The target is a bacterial protein containing a cyclophilin TM1367-like domain, and the sequence used here may be just one domain of it. Its binding site is built mostly from beta strands, with a stretch of backbone open to hydrogen bonding, a patch of hydrophobic side chains and a few adjoining loops.

The target sequence: MAVLEFSVKATKRTELVPGNVILNIDLAVSYAEFLSMTKDLPQPLKCKFETPDGRTYEKPVGIAKGVGQMADARITMRNFPDEIPAGTRVTLL

The starting design, a minibinder of 67 residues: NLSDFKYYFKFTITWPSEDDPDIDYIKQDIYYYRDKNGNKMAIVIETIVTKDGKVTETTYIRPVDDQ

Predicted starting complex, target first:
Amino acid sequence: MAVLEFSVKATKRTELVPGNVILNIDLAVSYAEFLSMTKDLPQPLKCKFETPDGRTYEKPVGIAKGVGQMADARITMRNFPDEIPAGTRVTLL
Amino acid sequence: NLSDFKYYFKFTITWPSEDDPDIDYIKQDIYYYRDKNGNKMAIVIETIVTKDGKVTETTYIRPVDDQ
């Protein structure tokens, strides 16, 4: 099994359900390619995050699956308090 | 039927529950639309599924604050 590694392109927080803050993480990989790479992986998808300033996390993520225009793959974490800056390295576990 | 509803974007997110051992997963189906005045809105259908198979569905209608 090859190691799958991606870079964080951008993040955005949304709170549509009160008390449920979604950290949206756009990866530097196409939506279609990411879905193909992950379709047979065990759920929940687990990721290691390595930030440029040296913080590390291992967290389950949700994959955002859209109808409409999605150019980049997007993964999500619910109520995650810390910043995940652009350039963070993401490894699928 | 939300498939007939006019929206400009929809996506679905599913998470395992890390906080409640009785919950199997939480799903949100999120429909972004514009109301009659052009304001950005979302309909969120939140589904909570327990490990014993109980399904609870809650609908939220919320304004969207783009950043």

Every structure and outcome here is computed rather than measured, with each mutation's effect inferred from a prediction of the interface.

At the start, the binder's first strand runs alongside the target, its K10 and T12 making backbone hydrogen bonds with target V67 and K65. Its other three strands cover target L16, V17 and P18. Each trial mutates the best design so far, called the baseline, and is judged against it.

If you try R34Y in the binder, what would you expect for binding? Essentially no change is predicted. Position 34 lies on the second strand, where neither arginine nor tyrosine keeps hold of the target, so the starting design remains the baseline.

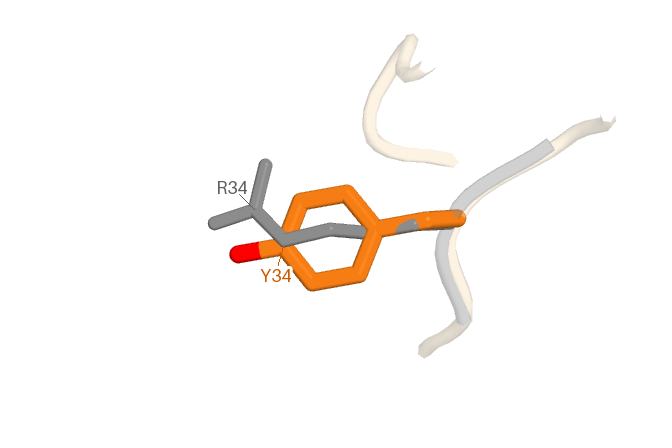
Binder mutation R34Y, with the old side chain gray and the new one orange; target residues, blue in these close-ups, are too distant to appear here. Here and below, any dashes link polar atoms that lie close in one sampled model; the text follows the consensus of the predictions, so the two can differ.

How does Q28W affect the bound state? Its predicted stability is about the same. On the binder's second strand, glutamine only grazes target V17, N20 and I22, whereas the broad tryptophan ring rests against them. Binder I13 loses its contact with target A64, which may offset the gain. The mutation is not kept.

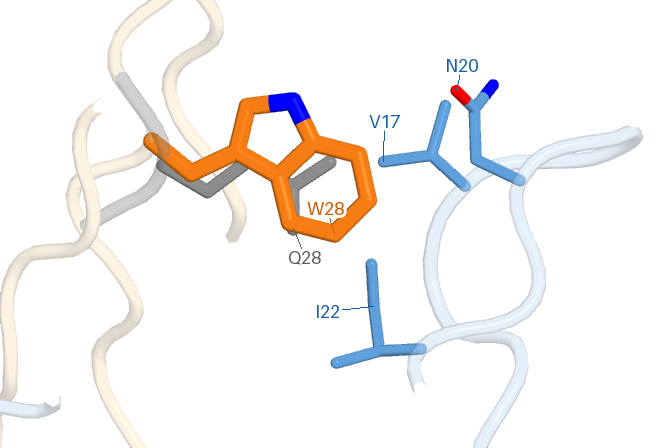
Binder mutation Q28W beside target V17, N20 and I22.

Does F11E loosen the binder's hold on the target? No, the modelled hold is about the same, and the baseline stands. This first-strand phenylalanine sits against target A64, while glutamate only brushes A64, K65, G66 and R74. Binder F9 also slips off target G68. The aromatic ring at position 11 appears dispensable.

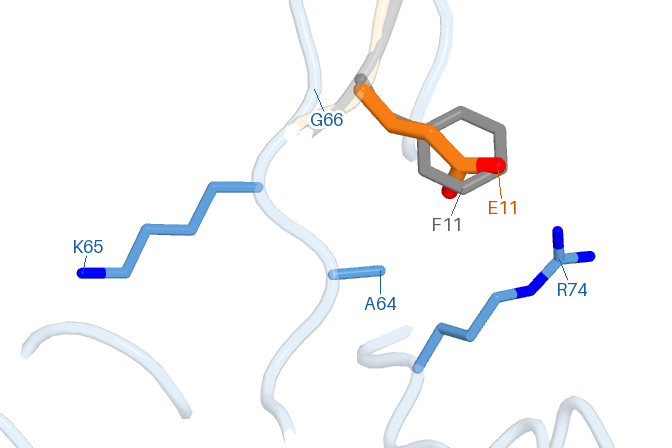
Binder mutation F11E with target A64, K65, G66 and R74.

What would you anticipate from Y7W and D19F together? Predicted binding hardly moves, and neither is kept. Both sit in binder loops, with Y7 skimming target V67 and D19 skimming target R78. The new aromatics find no lasting partner, and binder F9 loses contact with target G68 and M70. Extra hydrophobic surface generally helps only when there is something to bury it against.

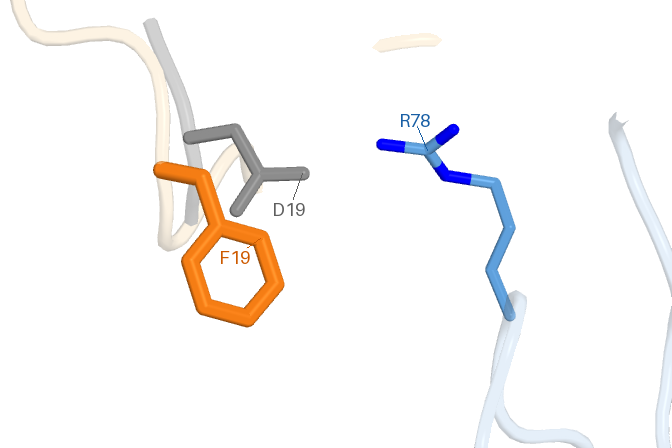
Binder mutation D19F near target R78.

What does E18R do to the bound state? It is predicted to destabilise it, so the mutation is dropped. In the loop after the binder's first strand, glutamate forms a salt bridge with target K59 and leans on target P60. With arginine, the pose is too uncertain to read. A plausible cause is that a long, positive side chain sits poorly beside a positive lysine.

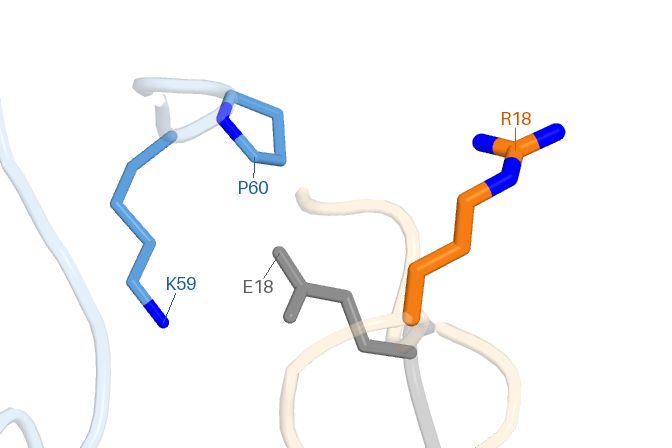
Binder mutation E18R with target K59 and P60.

Does combining P16V with Q28W weaken the binder's grip? No, the predicted grip becomes firmer, and both mutations enter the baseline. On the first strand, proline touches target P44 and P60, while valine keeps only P44. Binder W28 replaces glutamine's glancing contacts with packing across target L16, V17, N20 and I22. Meanwhile, binder I13 leaves target A64, and binder W15 gives up target I22 and its hydrogen bond to target T76. Since Q28W alone makes little difference, the gain probably comes from valine or from the pairing.

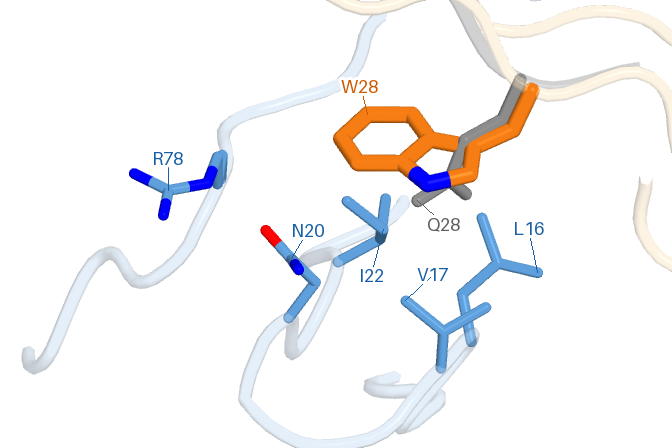
Binder mutation Q28W among target L16, V17, N20, I22 and R78.

If you make R62K, what should happen to binding? The prediction improves, and lysine is carried forward. In the current baseline, this fourth-strand arginine makes only light contact with target E15 through P18. Lysine hydrogen bonds to the backbone of target E15 and L16, and binder F11 gains contact with target R74. Both side chains are positive, so the advantage probably lies in how lysine's compact tip fits against the backbone carbonyls.

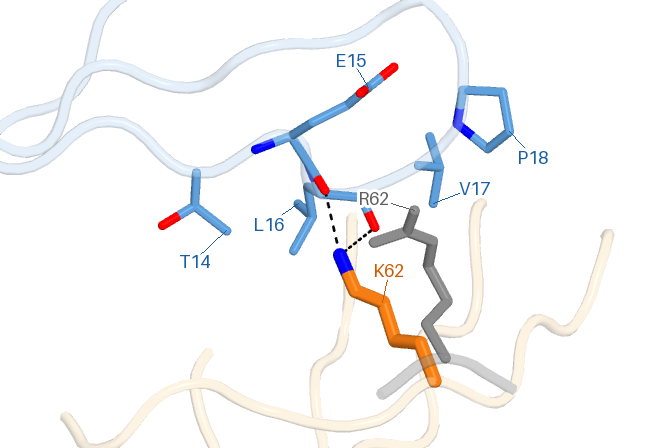
Binder mutation R62K beside target T14, E15, L16, V17 and P18.

How would you describe the effect of S3D on the complex? Its computed stability is essentially unaltered. Neither serine nor aspartate engages the target from this loop near the binder's N-terminus, and the serine stays.

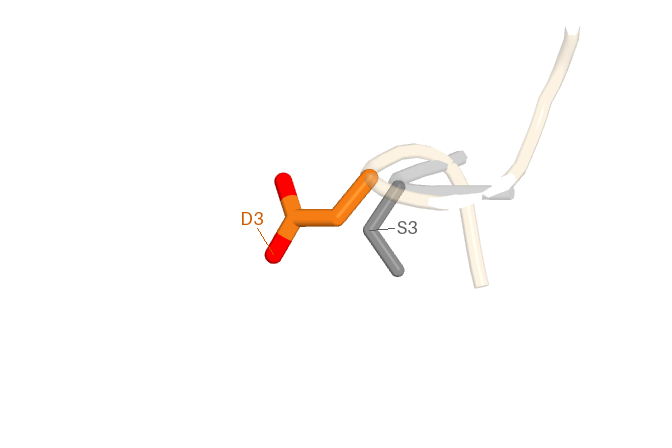
Binder mutation S3D, with no target residue near enough to draw.

Do V44I and E46D together reduce the binder's hold? Yes, the predicted hold is weaker, and both third-strand mutations are discarded. Isoleucine covers target L16 and V17 as valine does, while the shorter aspartate still grazes target V17 but no longer reaches N20. Elsewhere, binder I13 and W15 recover their starting contacts with target A64, I22 and T76, but binder F11 loses target M70 and binder W28 loses target L16. The packing seems to shift across the interface, and neither mutation can be blamed alone.

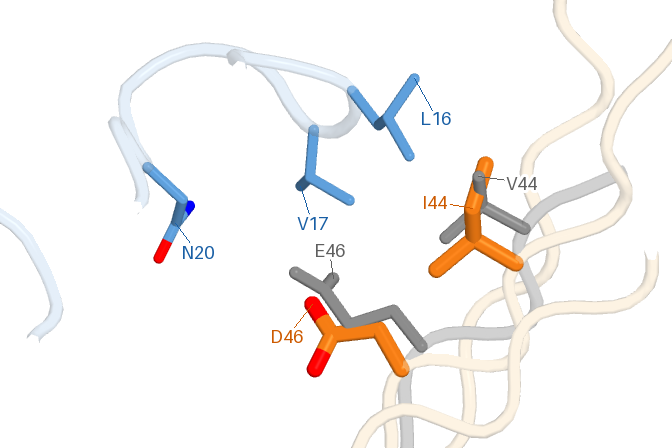
Binder mutations V44I and E46D with target L16, V17 and N20.

What would you expect from V16P, which restores the binder's original proline? Predicted binding falls sharply, so valine stays. Proline keeps target P44 and regains P60, yet binder K62 loses its hydrogen bond to the backbone of target L16. This trial isolates position 16 and shows that valine matters in this baseline. The likely reason is backbone geometry: valine suits a beta strand, whereas proline lacks an amide hydrogen and restricts the chain's shape.

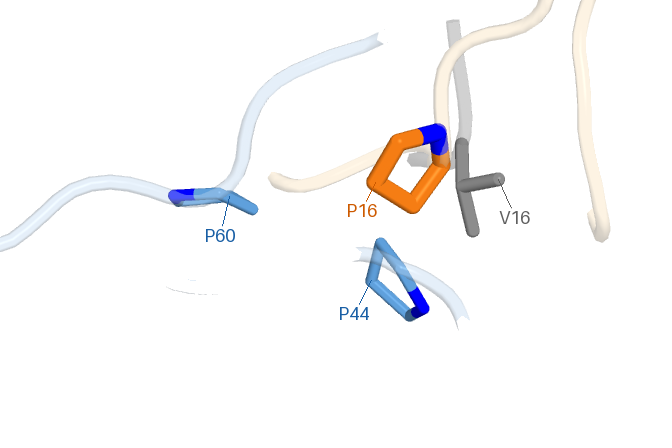
Binder mutation V16P with target P44 and P60.

How does the bound state respond to E46K? It is strongly destabilised in the prediction, and the baseline is unchanged. The third-strand glutamate only skims target V17 and N20, and lysine yields no reliable pose. Such faint contacts do not explain so large a loss, though reversing the charge could disturb the binder's own sheet.

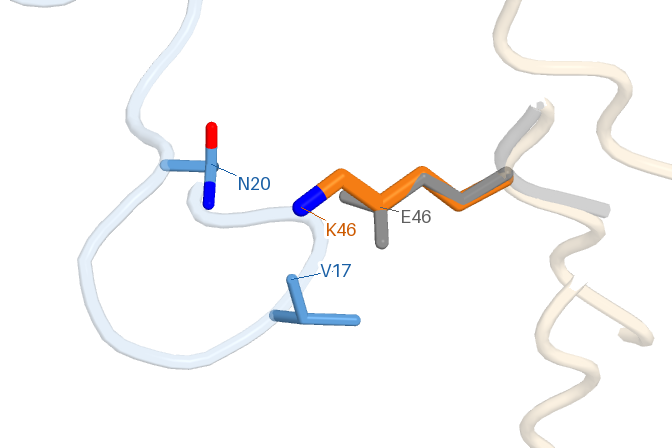
Binder mutation E46K near target V17 and N20.

Does E46W make the binder hold on less well? Yes, the modelled hold is far weaker, and glutamate stays. Tryptophan presses on target V17 and N20, which glutamate scarcely reaches. Binder A42 and K62 gain packing against target L16, while binder W28 loses it. The two tryptophans may crowd each other, but since every replacement tried at position 46 accompanies a decline, glutamate itself may supply something the contacts don't reveal.

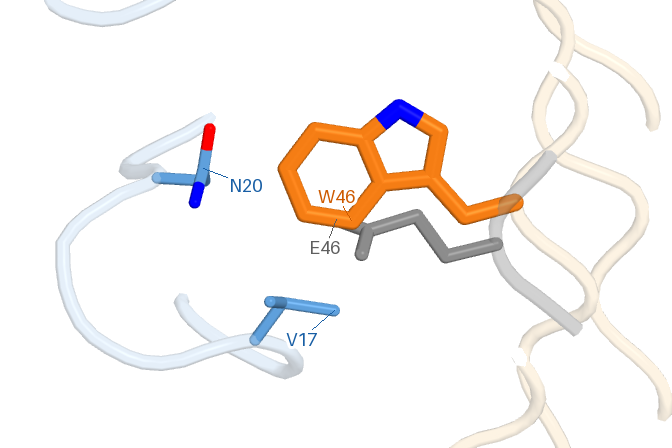
Binder mutation E46W near target V17 and N20.

If you try D66N, what outcome would you anticipate? Computed binding is much the same, so it is not adopted. In the binder's C-terminal loop, a passing contact with target K12 becomes a backbone hydrogen bond to that residue. Binder F11, however, comes away from target M70 and R74, and the changes may cancel.

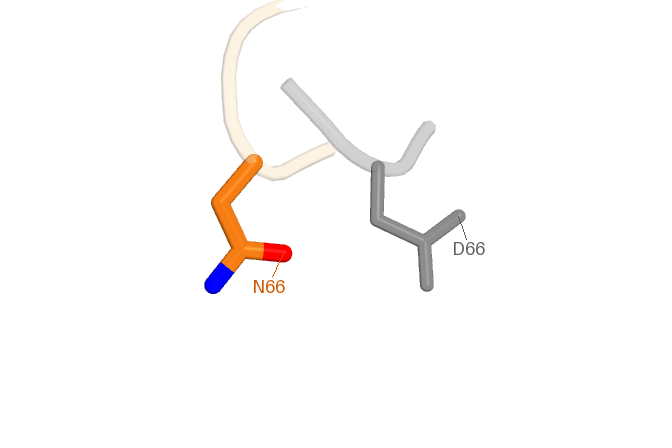
Binder mutation D66N, with no target residue drawn.

What impact does N1Q have on the bound state? Virtually none is predicted, and the baseline stands. The mutation lengthens the binder's first side chain by one carbon, and neither version makes sustained contact with the target.

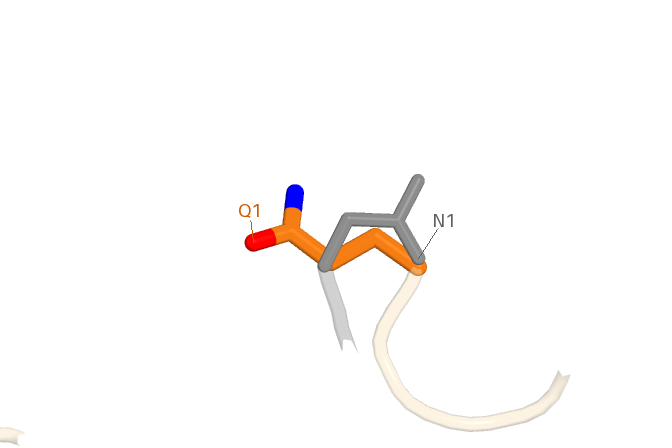
Binder mutation N1Q, with no target residue close enough to show.

Does V44L weaken the binder's grip? Yes, the predicted grip is much weaker, so valine is retained. From the third strand, valine nestles against target L16 and V17, while leucine gives no trustworthy pose. Isoleucine here was also part of a losing pair, which suggests that the spot has little room for anything larger than valine.

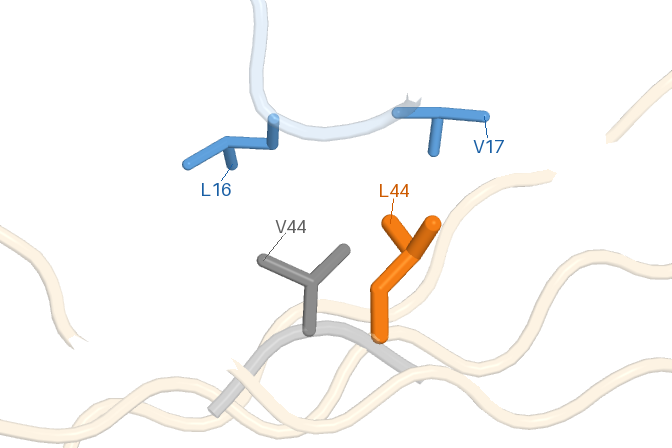
Binder mutation V44L with target L16 and V17.

What would you expect E18Q to do for binding? An improvement is predicted, and glutamine joins the baseline. This loop residue still rests on target P60 but gives up the salt bridge with target K59, so the contacts alone don't explain the gain. Exposed salt bridges often contribute little, because water already satisfies both charges. Given the earlier decline with arginine, a neutral side chain of glutamate's size seems to suit the position.

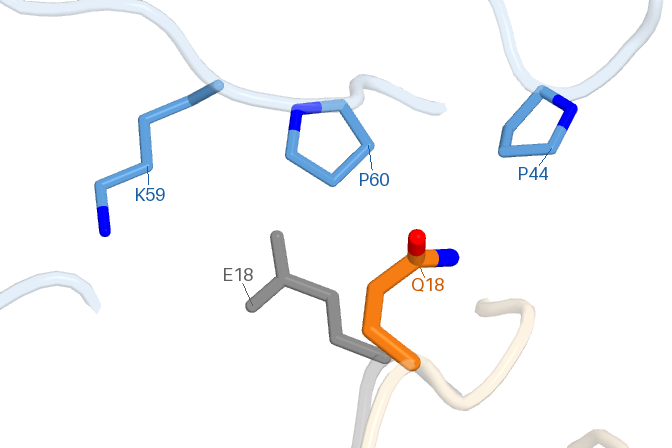
Binder mutation E18Q with target P44, K59 and P60.

How does V16P affect the bound state with Q18 now in the binder? The modelled complex is again greatly destabilised, and valine remains. Valine lies against target P44, while this time the proline version cannot be placed with confidence. The same result in a second baseline supports the idea that this strand favors a residue with a more accommodating backbone.

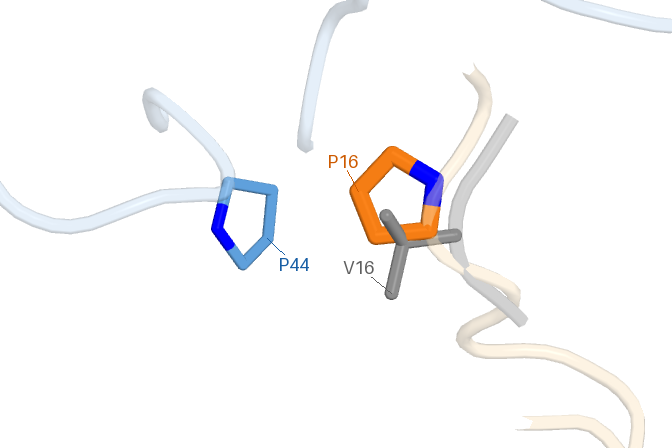
Binder mutation V16P beside target P44.

Does F11M reduce the binder's hold on the target? No, the predicted hold becomes firmer, and methionine is kept. On the first strand, phenylalanine contacts target A64, M70 and R74, whereas methionine keeps only A64, so added contact is not the explanation. A flexible, nonpolar side chain may settle more easily here than a rigid ring. That would fit F11E, where exchanging the ring for a charge in the starting design neither helps nor hurts.

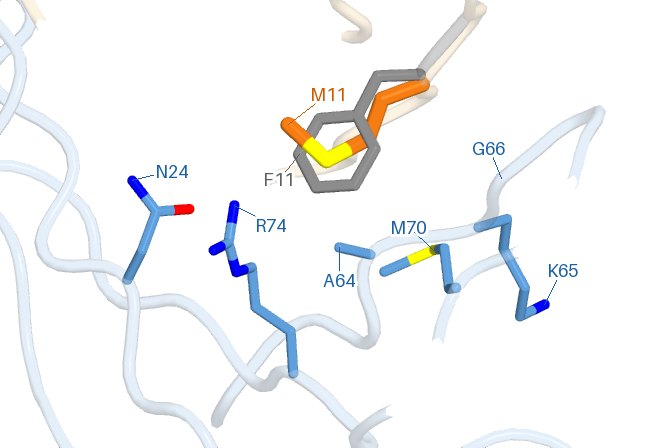
Binder mutation F11M among target N24, A64, K65, G66, M70 and R74.

The best design overall therefore carries F11M, P16V, E18Q, Q28W and R62K. It is predicted to bind far better than the starting design, and its interface is modelled with confidence.

Its sequence: NLSDFKYYFKMTITWVSQDDPDIDYIKWDIYYYRDKNGNKMAIVIETIVTKDGKVTETTYIKPVDDQ

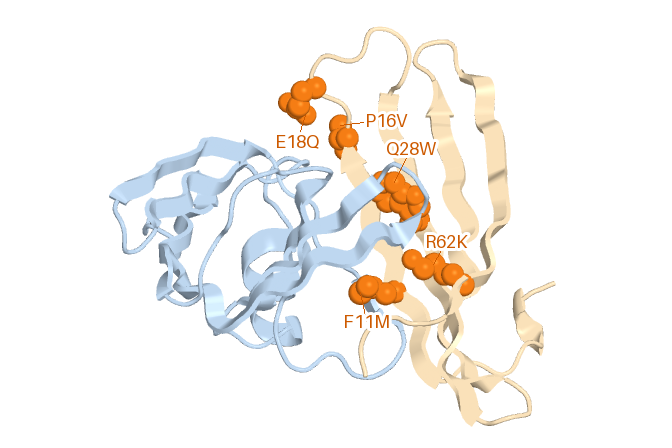
The whole final complex, with the target pale blue, the binder pale orange and the side chains that differ from the start as orange spheres.

So what does this target want from a binder? The predictions favor a strand that pairs with the target's backbone, as binder K10 and T12 do with target V67 and K65. Nonpolar side chains line that strand: binder F9 covers target G66 through M70, and binder I13 and W15 meet target T76 and R78, although no trial tests these residues. Among the options tried, binder position 11 does best with a flexible methionine against target A64, position 16 with a strand-friendly valine against target P44, and position 18 with a neutral glutamine against target P60.

Around target L16 and V17, the favored design offers a hydrophobic surface made of binder W28, I30, V44 and Y60. Valine appears to be the size that fits at position 44, while tryptophan at 28 covers a wide area but shows no benefit by itself. At the edge of this patch, lysine is preferred to arginine at binder position 62, where it hydrogen bonds to the backbone of target E15 and L16.

On the binder, the predictions argue against proline at 16, arginine at 18, leucine at 44 and replacing the glutamate at 46, however lightly it touches the target. Mutations at positions with little or no reach to the target, such as 1, 3, 7, 19 and 34, bring no predicted gain. More contact is not reliably better either: at binder positions 11, 16 and 46, the favored side chain touches less of the target than one it outperforms.